The target was PTS glucose transporter subunit IIA: MLPWSRKSKKQAGDLVITTPVNGLAVPLERVPDPAFAERMMGEGVAIEPAEGKVYAPFDGVVAQLIKSKHAVILEHESGAQLLIHVGVDTVSLKGEGFTPRVETGDRVKAGQLLMEFDIARIVEAGLPVITPLIVPAGIDAVLEVHAHEGEAAVGIDPVLTIKLA

The starting binder was a nanobody: QVQLVETGGGLVQPGGSLRLSCTASGFTDGFDFMNWVRQAPGKGLEWLSSIMLLVGSKLYADSVKGRFTISRDNAKNTLYLQMNSLQPDDTAVYFCAKTEYVNREFHTPYWGQGTQVTVSS

Folding the sequences together gives this model.
């Protein structure tokens, strides 16, 4: 079966990130925190969440569940990392409204539920729910990061493409 | 109370390399930066490089880009500066500094005591 193997191949070294959160993908500039909006941590995109659930967008390892439980860093086997940061200033909630389903060091599979968050609780606290997705800068494995905007369904819609070294 | 201790300075020949370390009393979950800054004899402070502790985002001054590499090990609360291709005008006291990000603002840094780097034949 010679012709099958040459049909459609992804660019060697690309990692496609489907959205970890159901919602709407918007530019980082929409995030009301300069640390995200000015790309001080890295390139990325933000999700306006429609649902309070975070799923793994790829097979990997939980590099860190942040102590306040509002953020998680995943590592892909390539060495690329993804920070998923639920809301803005949500560290101030000290874990209230966040229910992790994983721990630091856990292996995860694409589509696996990583955590749940209470959108109503975040809004009640007067905090933004917009959720930055950041590819940290300065990782040798990462050459370029391209964001994709629009409707974002978990397991379906790409929101980032990472060009790997 | 933040305490910072630099090590790894010394005498090195032109073209040589050194790795500086800075051990901190604790790294946090916030968007704090760790910084390397130097002061050459008779000159002011020169910012060299910064790294955000949470995610490792890195910034470099043009004068050291390509020669110096900042990194950190959060588990060991340690900041590094790998310095390559050193020249006599890199002779300075090198400081690490921690810039805290609180309420969407960066605050005045905490400073270490510094470590001497001398590049000479």
């Amino acid at each position: 079966m010679l012709p099958w193997s040459r049909k459609s191949k992804k660019q060697a070294g690309d990692l496609v990130i489907t959205t970890p959160v159901n919602g709407l993908a918007v530019p980082l500039e929409r995030v009301p925190d300069p640390a995200f909006a000015e790309r001080m941590m890295g390139e990325g995109v933000a999700i306006e969440p429609a649902e309070g659930k975070v799923y793994a967008p790829f097979d990997g390892v939980v590099a860190q569940l942040i102590k306040s439980k509002h953020a998680v860093i995943l590592e892909h086997e390539s060495g690329a990392q993804l920070l998923i940061h639920v809301g803005v200033d949500t560290v101030s909630l000290k874990g209230e409204g966040f229910t992790p389903r994983v721990e630091t060091g856990d292996r995860v599979k694409a589509g696996q539920l990583l955590m749940e968050f209470d959108i109503a609780r975040i809004v009640e606290a007067g905090l933004p729910v917009i959720t930055p997705l950041i590819v940290p800068a300065g990782i040798d494995a990462v050459l370029e990061v391209h964001a994709h905007e629009g409707e974002a369904a978990v397991g379906i819609d790409p929101v980032l493409t990472i060009k790997l070294a | 109370q933040v305490q910072l201790v630099e090590t790894g300075g010394g005498l090195v020949q032109p073209g040589g390399s050194l790795r500086l370390s800075c051990t901190a009393s604790g790294f946090t979950d916030g968007f704090d930066f760790m910084n390397w800054v130097r002061q050459a004899p008779g000159k002011g402070l020169e910012w060299l490089s910064s790294i955000m502790l949470l995610v490792g985002s890195k910034l470099y001054a043009d004068s050291v880009k390509g020669r110096f590499t900042i990194s950190r090990d959060n588990a060991k609360n340690t900041l590094y500066l790998q310095m390559n291709s050193l020249q006599p005008d890199d002779t300075a006291v090198y400081f690490c500094a921690k810039t805290e990000y609180v309420n969407r603002e960066f605050h005045t840094p905490y400073w270490g005591q510094g470590t001497q780097v001398t590049v000479s034949s």

The site on the target combined a hydrophobic patch, including A35, F36, M40 and M41, with the acidic loop residues D33 and D89. It also took in a loop carrying I66, K67 and S68, and another carrying P136 and A137. Residues are numbered sequentially along each chain, without an antibody scheme. Nothing was tested at the bench, so every structure and every change in binding here is a computed prediction.

After the mutation of D to S at position 29, in CDR1, the nanobody was predicted to bind about as before. D29 had rested against the target's I66, while serine found no lasting partner, suggesting that this contact was worth little. The starting design remained the running best.

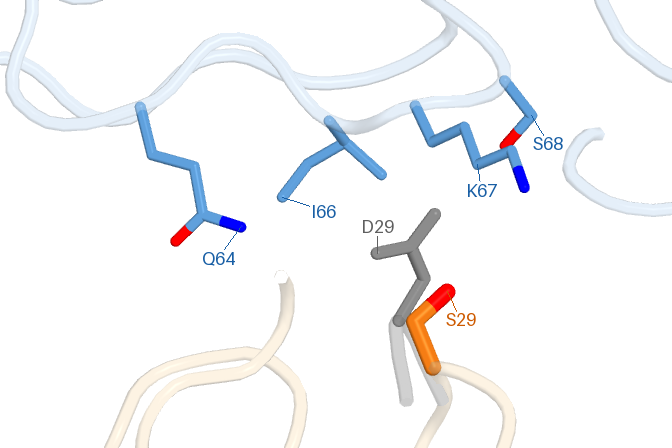
D to S at position 29, with the old side chain in gray, the new one in orange, and target residues Q64, I66, K67 and S68 in blue. Each close-up shows one of several predicted models, with close polar atoms joined by dashes; the description keeps to bonds found in a majority of the models.

With D to E at position 29 and F to V at position 31, the target was expected to find the binder a largely unchanged partner. The longer glutamate reached hydrogen bonds with the target's S68 and K67 backbone. Valine, however, touched only A35, where F31 had also covered F36, M41 and H85. A gain may have offset a loss, and the pair was not kept.

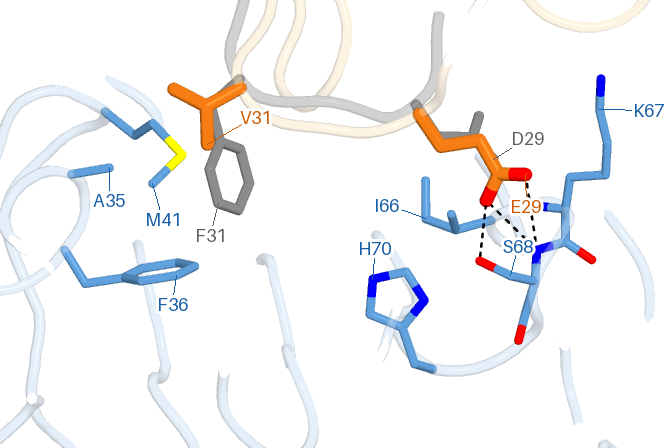
D to E at position 29 and F to V at position 31, with target residues including A35, F36, M41, K67 and S68.

Changing S to E at position 57, in CDR2, left the modelled complex about as stable. Serine had touched the target's M41 and hydrogen-bonded to its backbone. Glutamate lay against A137 instead, and the binder's V55 lost touch with the target's L83. The exchange brought no evident benefit, so serine stayed.

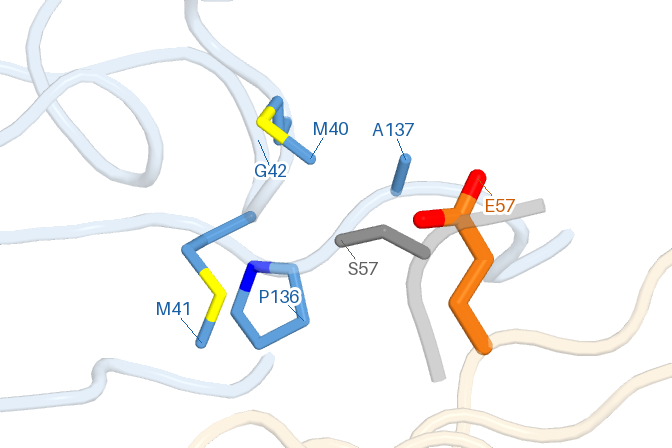
S to E at position 57, near the target's M40, M41, P136 and A137.

After Y to I at position 101, in CDR3, predicted binding was far looser. Tyrosine had lain against the target's D33 and A35 and hydrogen-bonded to D33. Isoleucine has neither ring nor hydroxyl, a plausible cause, though the mutant could not be placed reliably on the target.

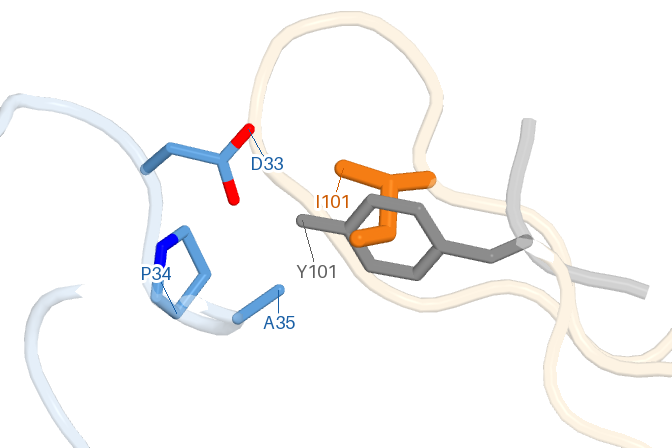
Y to I at position 101, beside the target's D33, P34 and A35.

Combining D to E at position 29 with L to M at position 54 gave the target a tighter predicted partner. E29 kept the contact with the target's I66 and added hydrogen bonds to S68 and the backbones of K67 and S68. In CDR2, M54 leaned on I66 as leucine had. The new hydrogen bonds offer an explanation, but neither mutation was tried alone. This mutant became the running best.

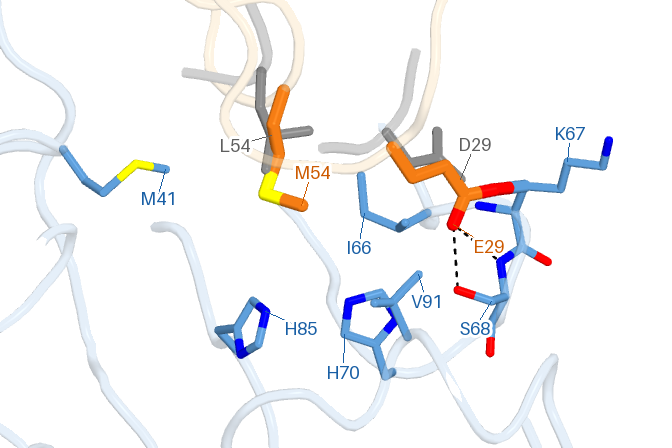
D to E at position 29 and L to M at position 54, with target residues including I66, K67 and S68.

Mutating F to W at position 33, in CDR1, stabilized the computed complex. F33 had touched the target's M40 at the start but had no stable contact in the running best. Tryptophan reached that methionine, probably thanks to its larger ring system. Meanwhile, the binder's S57 moved its hydrogen bond from the target's A137 backbone to that of M41, and the binder's K58 paired backbone to backbone with A137. W33 was carried forward.

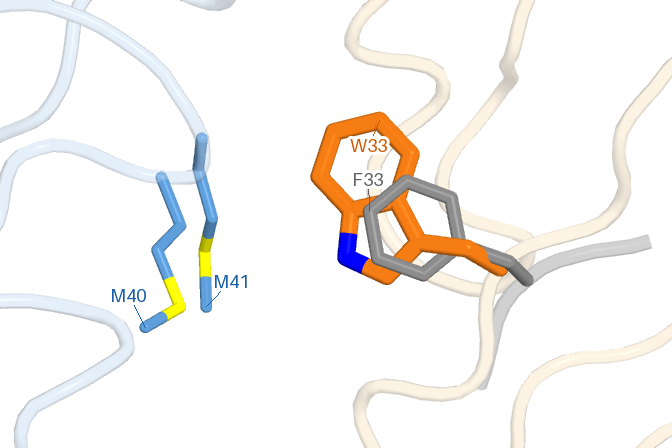
F to W at position 33, beside the target's M40 and M41.

After E to F at position 29, the binder was expected to hold on far more loosely. Glutamate had hydrogen-bonded to both the side chain and backbone of the target's S68, which a phenyl ring cannot do. No dependable binding pose emerged to show where the ring went.

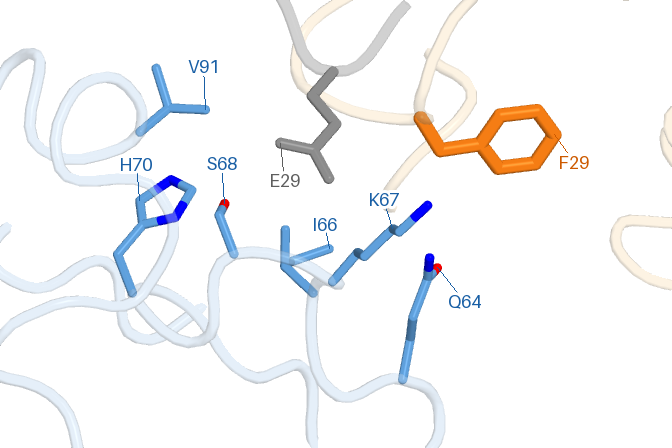
E to F at position 29, with target residues including I66, K67, S68 and V91.

With Y to H at position 101, the target met a much looser partner in the predictions. Histidine preserved a hydrogen bond to the target's D33 but lost tyrosine's packing against D33 and A35 and its bond to the A35 backbone. Other contacts shifted too, including loss of the link from the binder's K58 to A137. Bonding to D33 was apparently not enough.

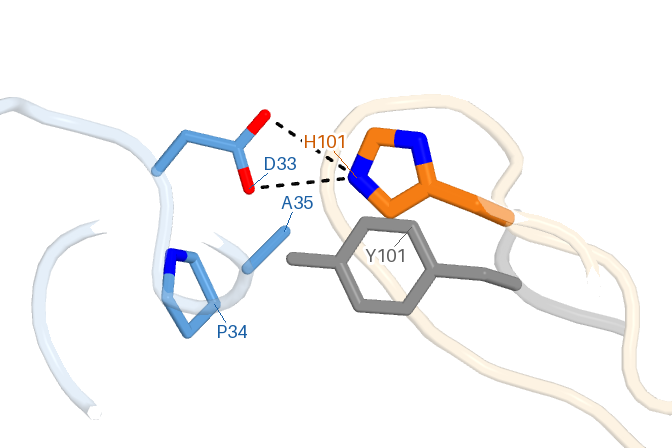
Y to H at position 101, beside the target's D33, P34 and A35.

Swapping E to L at position 29 destabilized the modelled complex. Leucine gave up the hydrogen bonds to the target's S68 and the packing against K67, and settled nowhere else. This loop seemed to reward polar groups more than hydrophobic bulk.

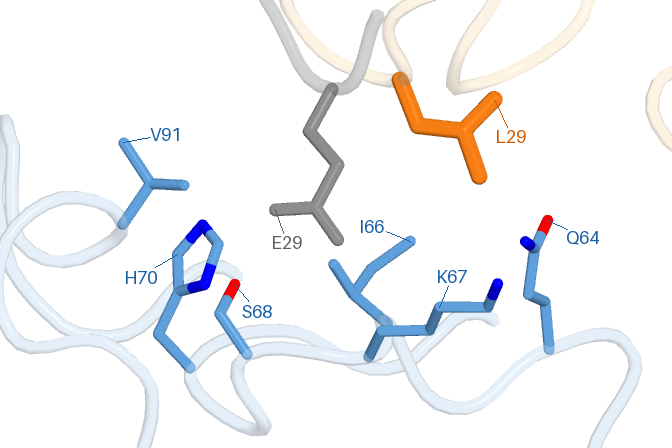
E to L at position 29, with target residues including I66, K67, S68 and H70.

After F to G at position 31, computed binding was much weaker. The phenyl ring had nestled against the target's A35, F36 and M41. Glycine, with no side chain, made no persistent contact and presumably left that hydrophobic patch uncovered.

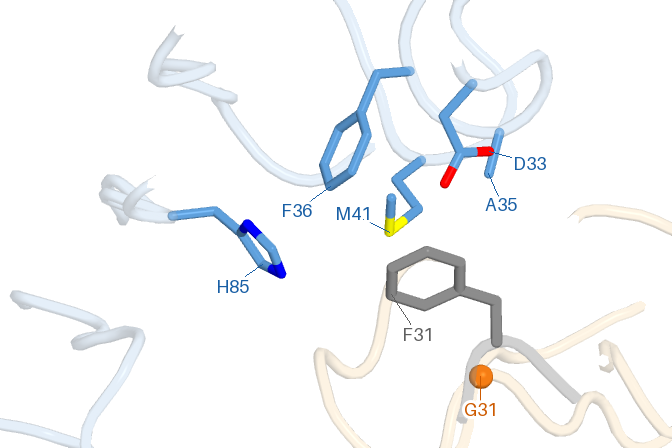
F to G at position 31, with the target's D33, A35, F36, M41 and H85.

Introducing E to H at position 29 was predicted to give the target a looser partner. Although histidine can form hydrogen bonds, it maintained none of glutamate's contacts with the target's K67 and S68. Glutamate's reach, flexibility or charge may therefore have mattered as well as its polarity.

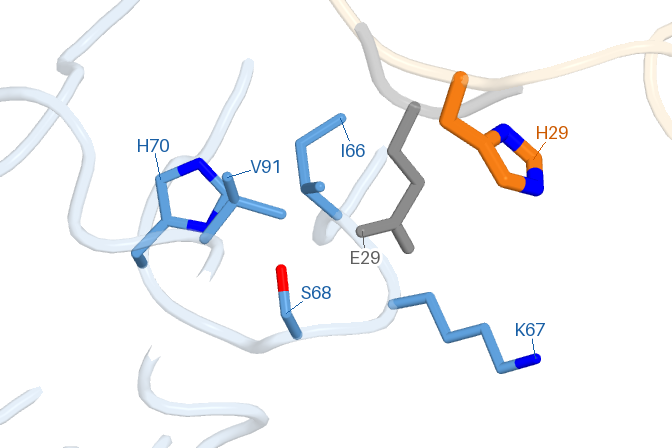
E to H at position 29, near the target's I66, K67, S68, H70 and V91.

Changing Y to F at position 101 greatly destabilized the predicted complex, and the mutant's placement was uncertain. Only a hydroxyl had been removed, which suggests that the ring needed its hydrogen bonding at the target's D33 and A35. The running best kept tyrosine.

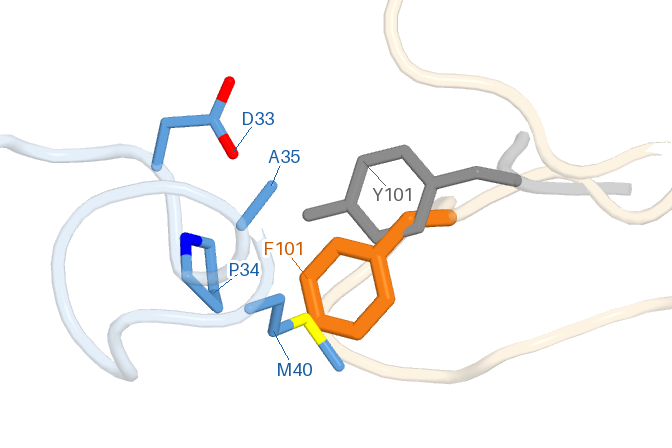
Y to F at position 101, with the target's D33, P34, A35 and M40.

After F to Y at position 106, in CDR3, the nanobody was predicted to bind more tightly. Both rings sat against the target's M40. Elsewhere, the binder's R104 gained a salt bridge with the target's D33, while W33 lost its contact with M40. The benefit may have been indirect, since the added hydroxyl had no evident partner. This mutant became the running best.

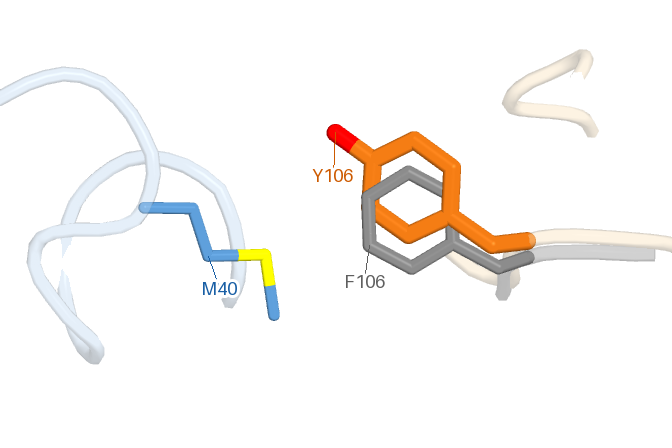
F to Y at position 106, beside the target's M40.

With M to Q at position 54 and R to K at position 104, the target was expected to find the binder a far looser partner. M54 had rested on the target's I66. R104 had bridged the acids D33 and D89, touched P34 and hydrogen-bonded to the P32 backbone. Lysine may be unable to sustain that network, and polar glutamine may suit I66 poorly, but the mutant had no trustworthy pose and the two effects could not be separated.

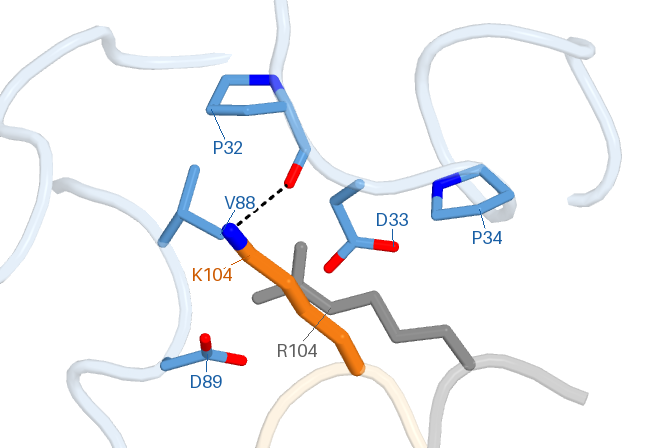
R to K at position 104, with the target's P32, D33, P34, V88 and D89.

Pairing M to I at position 52 with S to M at position 57 strongly destabilized the computed complex. Both original CDR2 residues had touched the target's M41, with S57 also bonding to its backbone and contacting A137. A branched isoleucine or a bulkier methionine might have fitted poorly, but no reliable arrangement emerged to say which. The pair was dropped.

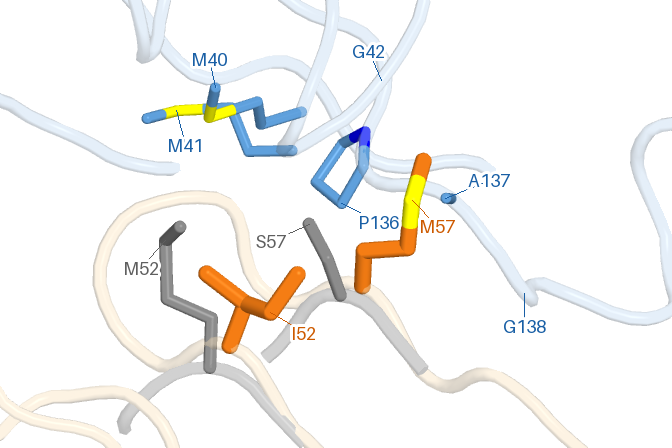
M to I at position 52 and S to M at position 57, laid onto the earlier design's pose, with target residues including M40, M41, P136 and A137.

The best design overall carried E29, W33, M54 and Y106. Its interface was modelled with confidence, and it was predicted to bind far better than the start.

Its sequence was: QVQLVETGGGLVQPGGSLRLSCTASGFTEGFDWMNWVRQAPGKGLEWLSSIMLMVGSKLYADSVKGRFTISRDNAKNTLYLQMNSLQPDDTAVYFCAKTEYVNREYHTPYWGQGTQVTVSS

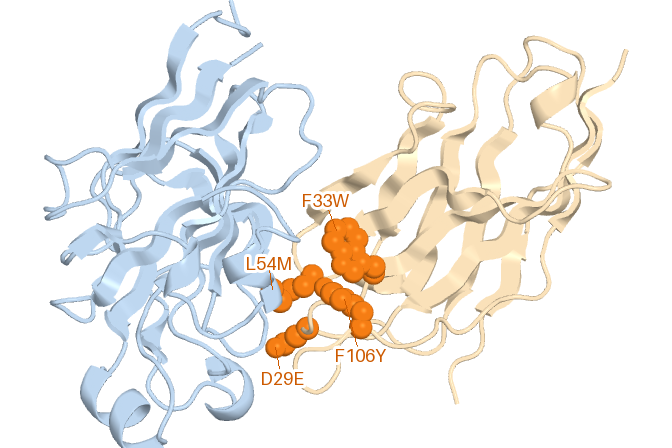
The whole final complex, with the target in pale blue, the binder in pale orange and the side chains that differ from the start as orange spheres.

For this target, the predictions favored hydrophobic packing combined with well-placed polar groups. On the binder, that meant glutamate at position 29 to hydrogen-bond with the target's S68, and tyrosine at 101 to offer both a ring and a hydroxyl to D33 and A35. It also meant hydrophobic bulk at 31, where phenylalanine covered A35, F36 and M41. Near the target's M40, tryptophan at 33 and tyrosine at 106 each outranked phenylalanine.

The favored interface also placed the binder's R104 between the target's two acids, M54 on I66, and M52 and S57 against M41, though positions 52, 54 and 104 were changed only in double mutants and 57 tolerated glutamate. The predictions argued against F, L or H at 29, glycine at 31, and I, H or F at 101, as well as Q54 paired with K104 and I52 paired with M57.